# Fitting a Minibinder to the Mini-circle Protein

A loop tryptophan, with a broad ring for packing and an NH for hydrogen bonding, stands out in this site on the Mini-circle protein from the Terrabacteria group. Facing it is a helical minibinder of 79 residues. Every structure and binding effect here is computed, not measured.

Target sequence: MTTTTASGDHRPEPPDAAPPLEMVSAFLDYLRATMLWKLEGLSEEEATRRAEPSGLSLLGMVKHLAYVERSWFQRVFAGKEVDFPWTEADPDADWRVEPGETIASVVAFYEAECAAARGIVAGRGWDELAADPGRQKSLGWILTHMVEETARHCGHADLLREAIDGATGE

Starting binder: SPPLTPDEMRQQAWQLIQELDNSPERARLRTEAERKEFYDKNFRKLKEAIKEHNGYEDDDEEFKSIMAEIFSLFKDAAL

Predicted complex (target, then binder):
């Protein structure tokens, strides 16, 4: 589970045993930390460098994941009225790093969205159904899906980081 | 049949998304790109059905407003 890295890897290890909500939340936290870990030491140009042919960048993926966090926990699970950047004419706006967005600002945004998500999950039940009338998923389903999506993008981030400066680690 | 109200349009959108989420077609999708295409296609089918049923023109402000809202629900569903 845990990869061995150079000194400075402070990612939180999941527990060896825990009830499902706590266990899956701990894996999600580890993966959230991994996404940010892949940005460490990069310049703004490196973090926004787009891979070909996909057009993906490390910072764009973190921005996207911030909106995925907002969507699943705030809109779907909690039923909150929240804003998103996409429109029919601009459906991938959440991926695009805009002028003025930096590593620091996008990381802070992602951390804030993750913190809001943790606040929503706190004290809730694994089988509790989402408030969104169009998405009657359980909290357990949502957390597991978030692990799936964040881990997939960690895999993309691994390859992008290696392509930038040869750094590896999971 | 009478024209759908905005609330009825939202209800149809929610119902369709739930059906899509639980469909065999959805279960076979493996990538974000495939999910995006799947939900976008179904959004456009619903949009055309509502446009025809209610007799909307493309530039109708009510139609544009409710379709923007419903599009956001479908985009969200693809995540």
């Amino acid at each position: 589970m845990t990869t061995t890295t150079a000194s400075g890897d402070h990612r939180p290890e999941p527990p060896d045993a825990a009830p499902p909500l706590e266990m899956v939340s701990a894996f999600l936290d580890y993966l959230r930390a991994t996404m940010l870990w892949k940005l460490e030491g990069l310049s703004e140009e490196e973090a926004t460098r787009r891979a070909e042919p996909s057009g993906l960048s490390l910072l764009g993926m973190v921005k996207h994941l911030a909106y995925v966090e907002r969507s699943w926990f705030q809109r779907v699970f909690a039923g909150k009225e929240v804003d998103f950047p996409w429109t029919e004419a601009d459906p991938d706006a959440d991926w695009r790093v805009e002028p003025g967005e930096t590593i620091a600002s996008v990381v802070a945004f992602y951390e804030a969205e993750c913190a809001a998500a943790r606040g929503i999950v706190a004290g809730r039940g694994w089988d509790e159904l989402a408030a969104d009338p169009g998405r009657q998923k359980s909290l357990g389903w949502i957390l597991t899906h978030m692990v799936e999506e964040t881990a997939r993008h960690c895999g993309h981030a691994d390859l992008l980081r290696e392509a930038i400066d040869g750094a590896t680690g999971e | 049949s009478p024209p759908l109200t905005p609330d009825e349009m939202r209800q149809q959108a929610w119902q369709l998304i739930q059906e899509l989420d639980n469909s065999p077609e959805r279960a076979r999708l493996r990538t974000e790109a495939e999910r995006k295409e799947f939900y976008d296609k179904n959004f456009r089918k619903l949009k055309e059905a509502i446009k025809e049923h209610n007799g909307y023109e493309d530039d109708d402000e009510e139609f544009k407003s409710i379709m923007a809202e419903i599009f956001s629900l479908f985009k969200d569903a693809a995540l």

That tryptophan is target W86. At the start, binder helix 4 lies against it and target R75, helix 3 reaches target E88, and helix 1 meets the target loop from P133 to R135. All mutations are on the binder, and each mutant is made from, and compared with, the best design so far.

## Mutant 1

Consider I17→M + E32→A + D76→H. Does it raise, lower or preserve predicted binding?

Result: It lowers it.

In the starting binder, I17 on helix 1 grazes target R135, and E32 on helix 3 hydrogen-bonds to target H153 close to the like charge of target E149. Binder D76, on helix 4, forms a salt bridge with target R75. The mutant cannot be placed reliably, so its contacts offer no explanation.

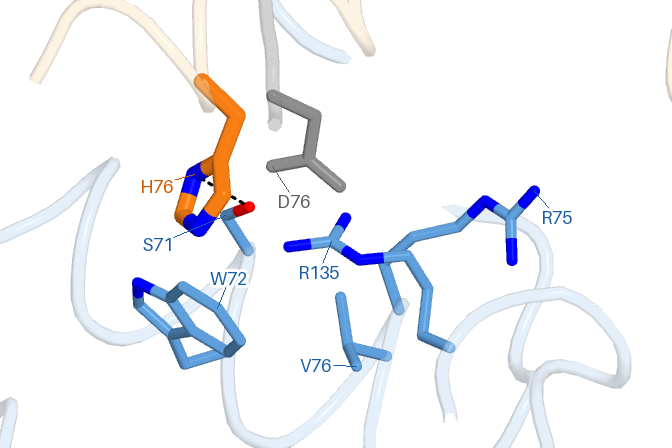
D76→H, with the old side chain gray, the new one orange, and target residues including S71, R75 and R135 blue. Dashes in these pictures mark polar contacts in a single prediction; the text goes by what most predictions agree on, which may be fewer bonds.

## Mutant 2

What is the expected effect of W14→R + E32→L + M67→E?

Result: It is expected to diminish binding greatly.

Binder W14, on helix 1, rests against target P133 and G134, while binder M67, on helix 4, has no lasting target partner. Trading these hydrophobic residues for charges may disturb the interface or the fold, and leucine cannot make the hydrogen bond of binder E32. No dependable complex emerges to distinguish these possibilities.

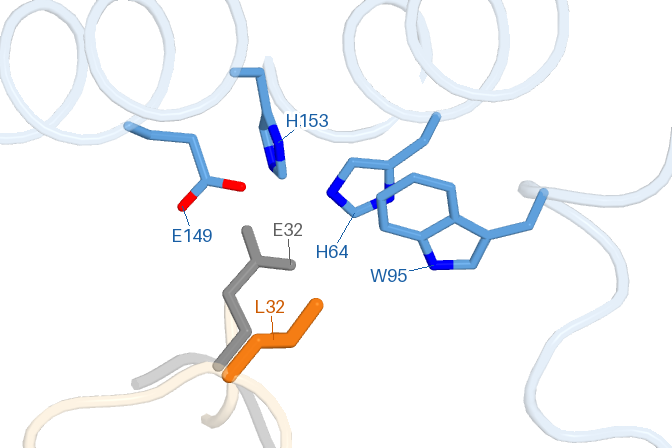
E32→L with target H64, W95, E149 and H153.

## Mutant 3

Claim: I17→W makes a better binder than the best design so far. Agree or disagree?

Result: Disagree; it is predicted to bind far worse.

Binder I17 only brushes target R135, and a tryptophan could in principle stack on that arginine. Yet the mutant finds no convincing position on the target. Perhaps the ring is too bulky for this part of helix 1.

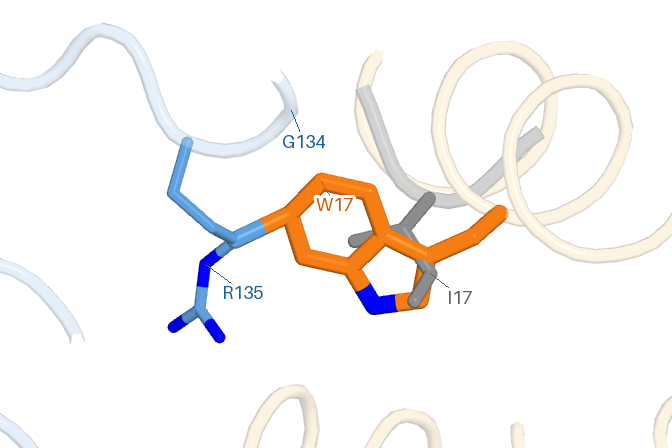
I17→W beside target G134 and R135.

## Mutant 4

Is D76→S better, worse or the same for predicted binding?

Result: Far better, and it is carried forward.

The aspartate hydrogen-bonds to target S71 and pairs with target R75, but also sits near negatively charged target D132. Serine hydrogen-bonds to both target S71 and R75 without that repulsion, and binder L73 now settles against the arginine. A smaller, neutral side chain seems to let helix 4 fit more snugly, repaying the lost salt bridge.

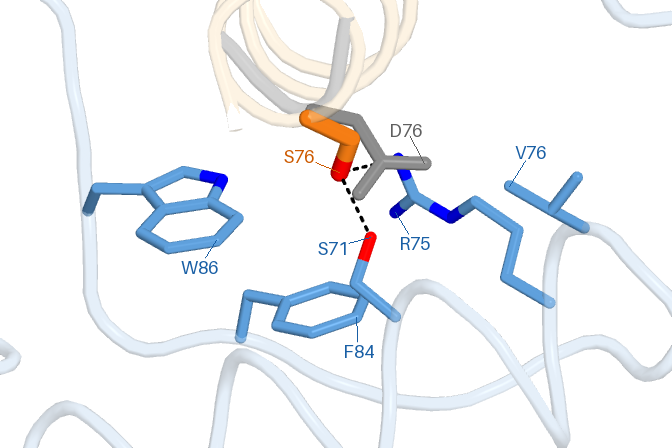
D76→S among target S71, R75, F84 and W86.

## Mutant 5

Does L16→F + E61→P + L73→R weaken or strengthen the binder's grip?

Result: It weakens the modelled grip.

Binder positions 16 and 61, on helices 1 and 4, make no persistent target contact before or after. The new R73 gains a salt bridge to target D132 but lies against positive target R75, which loses hydrogen bonds to binder S76 and the backbone of binder S72. Repulsion may contribute, as may proline's tendency to disrupt helices.

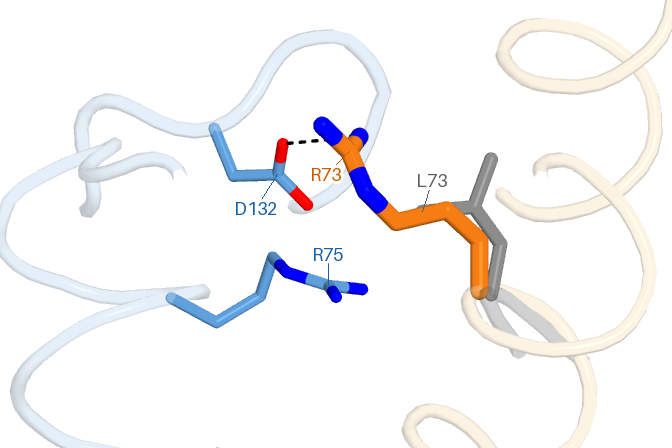
L73→R with target R75 and D132.

## Mutant 6

Statement: E32→D + K47→V + L79→A would impair recognition of the target. True?

Result: True; predicted recognition is severely impaired.

Binder K47, on helix 3, forms a salt bridge with target E88, and the binder's last residue, L79, leans on target V68. Valine removes the charge, alanine most of the hydrophobic surface, and aspartate shortens the acid at position 32. Any of these could matter, since the mutant has no trustworthy placement.

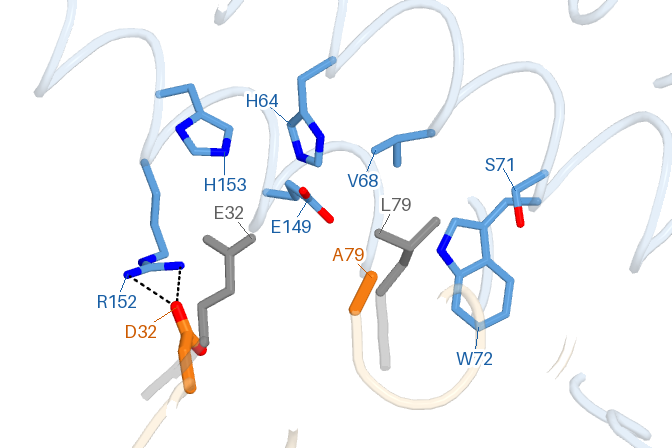
L79→A and E32→D with target residues including V68, E149 and H153.

## Mutant 7

Take K45→E + L46→F + S65→A. Does computed binding rise, fall or hold?

Result: It falls.

Binder positions 45 and 46 lie on helix 3 and position 65 on helix 4. Neither the old nor the new residues consistently touch the target, so the contacts do not explain the loss.

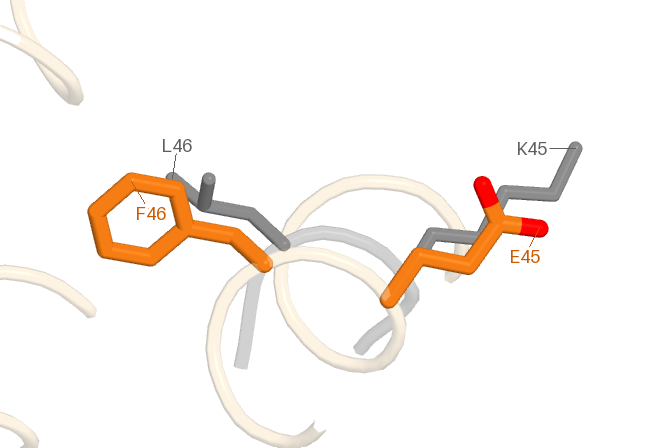
K45→E and L46→F, with no target residue close enough to be drawn.

## Mutant 8

What should we expect from E32→R + L73→V + L79→E?

Result: Binding is expected to drop sharply.

Arginine could in principle attract target E149, but the mutant also gives up the leucines that rest on target R75 and V68. A carboxylate is a poor partner for that valine, which makes L79→E one suspect, though there is no credible bound structure to check.

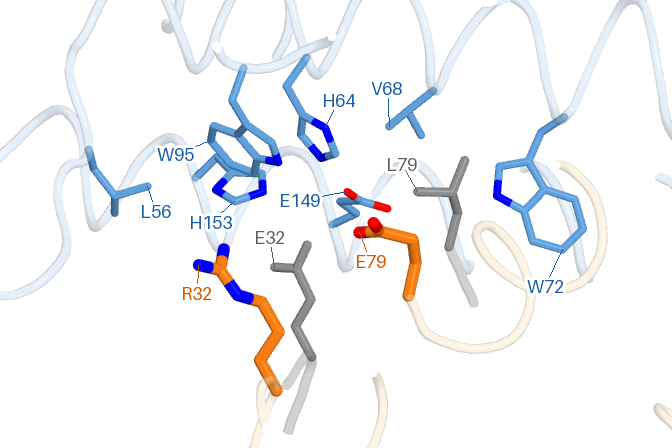
L79→E and E32→R with target residues including V68, W72 and E149.

## Mutant 9

Suppose we claim that W14→A improves on the best design so far. Do you agree?

Result: Disagree; its predicted binding is worse.

The binder's tryptophan covers target P133 and G134, whereas alanine only skims the glycine. Proline and glycine offer a good surface for a flat ring, and losing that packing is the likely cost in this design.

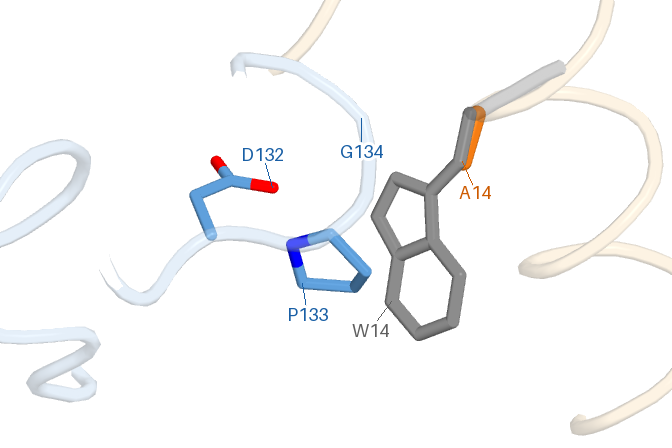
W14→A beside target D132, P133 and G134.

## Mutant 10

How does K75→I compare: better, worse or the same?

Result: Worse, by prediction.

Both side chains at this helix 4 position lie against target W86, but other contacts shift. Binder E32 gains a hydrogen bond to target W95 while nearing acidic target D94, and binder K36 bonds to the backbone of target P91. Binder F71 leaves that proline, and binder S72 loses its hydrogen bonds to target R75. The branched isoleucine may seat the binder less favorably.

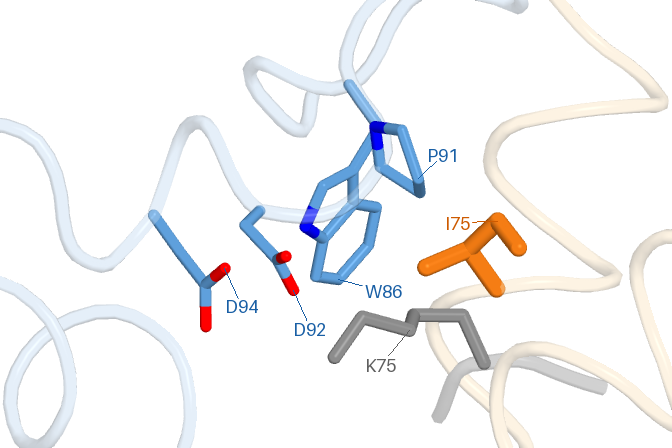
K75→I with target W86, P91, D92 and D94.

## Mutant 11

Would E32→T + F43→K + S76→M tighten or loosen the hold on the target?

Result: It loosens the predicted hold greatly.

Methionine presses against target S71, R75, F84 and W86 without serine's hydrogen bonds. On helix 3, lysine scarcely reaches target E88, where binder F43 packs, and threonine has no regular partner. Elsewhere, binder D21 loses its salt bridge to target R135, while binder K75 gains one to target D94. Bulk at position 76 may displace the binder, but its effect is not isolated.

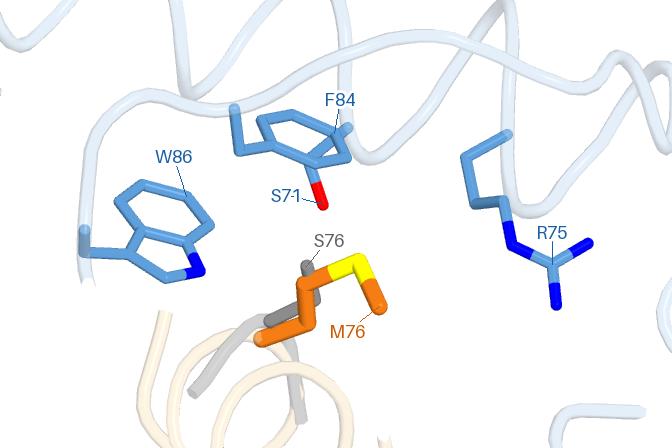
S76→M among target S71, R75, F84 and W86.

## Mutant 12

True or false: S76→T would impair recognition?

Result: True; modelled recognition suffers.

Threonine adds just a methyl group. It touches target S71, F84 and W86, but serine's hydrogen bonds are gone, and target R75 also loses its contacts with binder S72 and L73. Apparently a hydroxyl is not enough here, and the side chain must be small enough to aim it properly.

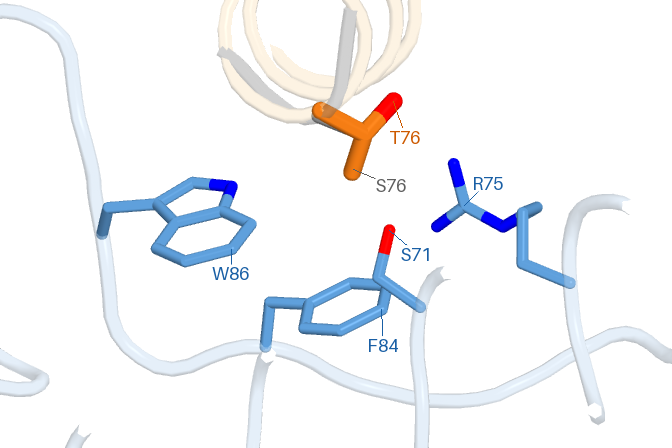
S76→T among target S71, R75, F84 and W86.

## Mutant 13

Now consider L79→H. Is predicted binding raised, lowered or preserved?

Result: Lowered, by a wide margin.

Histidine still meets target V68, but the backbone hydrogen bond to target H145 disappears. A new salt bridge from binder E32 to target R152 does not compensate. Leucine probably suits this nonpolar spot better and holds the binder's terminal backbone in place.

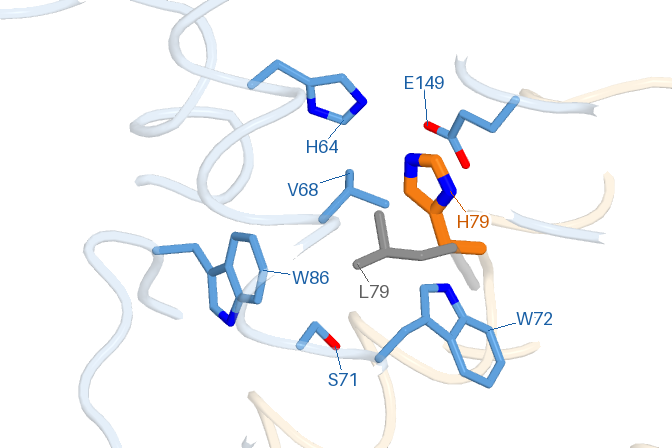
L79→H with target residues including H64, V68 and W72.

## Mutant 14

In brief, what is L16→F + L73→R expected to do?

Result: It is expected to diminish binding.

This is mutant 5 without the proline, so the pair is unfavorable even without it. Binder R73 again pairs with target D132 while crowding target R75, which loses its hydrogen bonds to binder S72. That disruption is a plausible cause, though binder F16, with no stable target contact, could act through the fold.

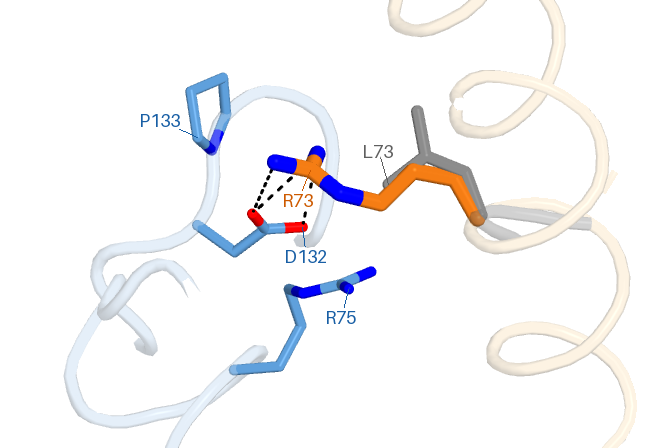
L73→R with target R75, D132 and P133.

## Mutant 15

Claim: K47→R + S72→A + A77→V binds better than the best design so far. Is that so?

Result: No; it is predicted to bind far worse.

Binder S72, on helix 4, hydrogen-bonds to target R75 and W86, and alanine lacks the hydroxyl. Arginine keeps the charge that faces target E88, while valine enlarges a residue lightly touching target R135. The lost hydroxyl is a reasonable suspect, but the bound arrangement is too uncertain to tell.

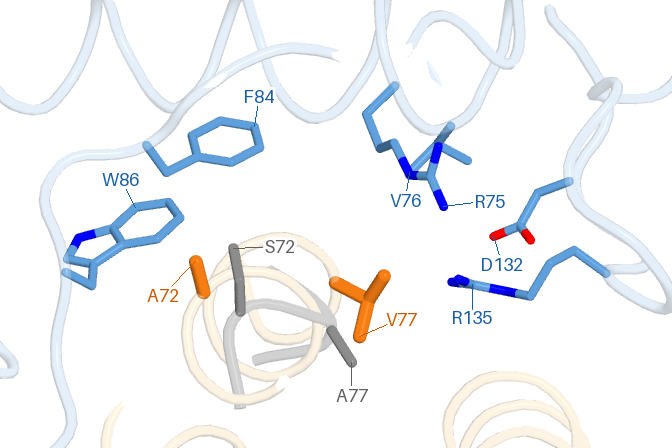
S72→A and A77→V with target residues including R75, W86 and R135.

## Mutant 16

Does E32→R + S72→A come out better, worse or the same?

Result: Far worse in computed binding.

The mutant reverses the charge near target E149 and removes the hydroxyl serving target R75 and W86. It has no reliable fit to the target. Each mutation also appears in an earlier large loss, but neither appears alone, so their effects cannot be separated.

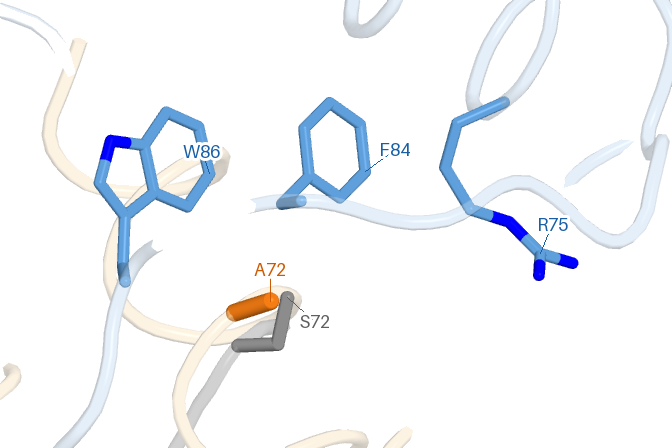
S72→A beside target R75, F84 and W86.

## Mutant 17

Does D40→F + E57→Q weaken or strengthen the grip?

Result: It strengthens the predicted grip, and both mutations are kept.

Binder D40, on helix 3, has no lasting target contact, whereas phenylalanine reaches target P91. Aromatic rings pack well on proline, so this may usefully extend the interface. Binder K75 also gains a salt bridge to target D94, and binder E32 escapes target E149, though binder K47 loses its packing on target E88. Binder loop position 57 stays out of regular contact, but its mutation could still contribute.

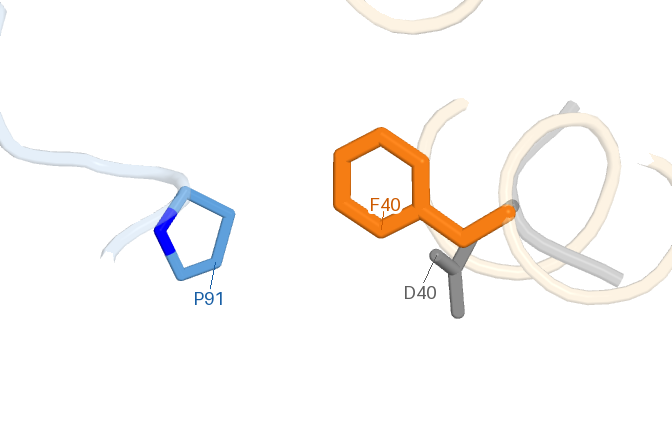
D40→F beside target P91.

## Mutant 18

Statement: M9→Q + W14→A + L73→R would impair recognition. True?

Result: Not true; predicted recognition improves, and all three are kept.

Binder A14 retains contact with target P133. Binder R73 pairs with target D132 and, though still near target R75, does not press against it. This time binder S72 keeps its bonds to that arginine and adds a backbone hydrogen bond to target W86. Binder position 9, on helix 1, has no steady partner either way.

Why do mutations from earlier losses now appear in a gain? The inherited F40 and Q57, the new Q9 or the absence of L16→F could each matter, and no mutant separates them.

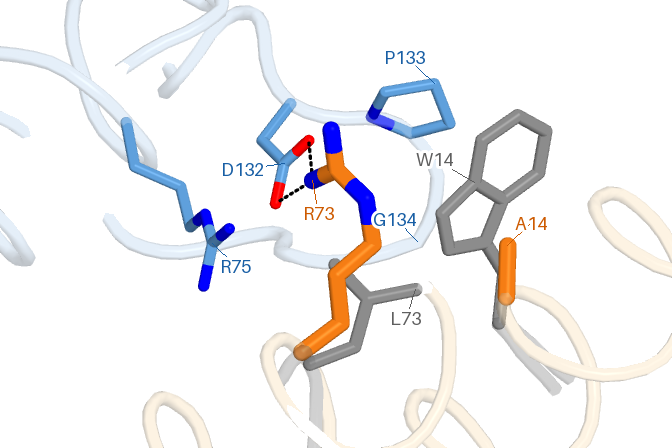
W14→A and L73→R with target R75, D132, P133 and G134.

## What does this target want?

Mutant 18 is the best design overall, predicted to bind far better than the start and with a confidently modelled interface. It carries M9→Q + W14→A + D40→F + E57→Q + L73→R + D76→S.

Final binder: SPPLTPDEQRQQAAQLIQELDNSPERARLRTEAERKEFYFKNFRKLKEAIKEHNGYQDDDEEFKSIMAEIFSRFKSAAL

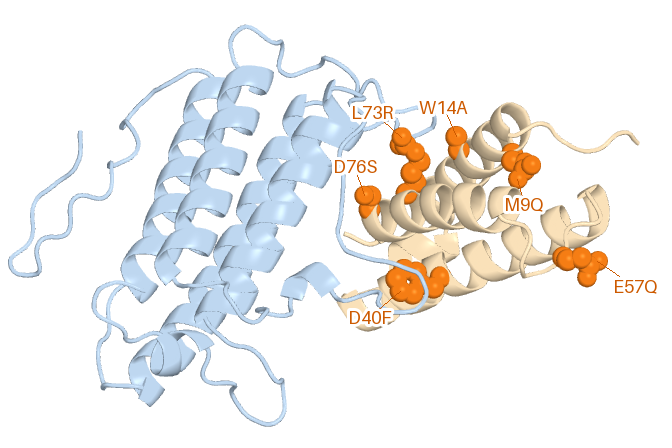
The whole final complex, with the target pale blue, the binder pale orange and the side chains that differ from the start as orange spheres.

The predictions favor an interface centered on binder helix 4. The clearest preferences, from single mutations, are a small, neutral serine at 76 bonding to target S71 and R75, lysine at 75 along target W86 and near target D92 and D94, and leucine at 79 against target V68. Binder S72 also appears important, as several losses break its bonds to target R75. Binder F71 packs along the target's W86 loop, though it is never varied.

Around that center, with evidence only from combined mutations, the predictions favor aromatic residues at binder positions 40 and 43, facing target P91 and E88, and lysine at 47 to pair with that glutamate. Arginine at 73 and alanine at 14 are favored only in the final combination.

They disfavor an acid or added bulk at binder position 76, isoleucine at 75, histidine at 79 and tryptophan at 17. Every mutant altering binder E32 also fares worse, though always alongside other mutations. Against this target, an added salt bridge seems a poor trade when it costs the hydrogen bonds around target R75 or H145.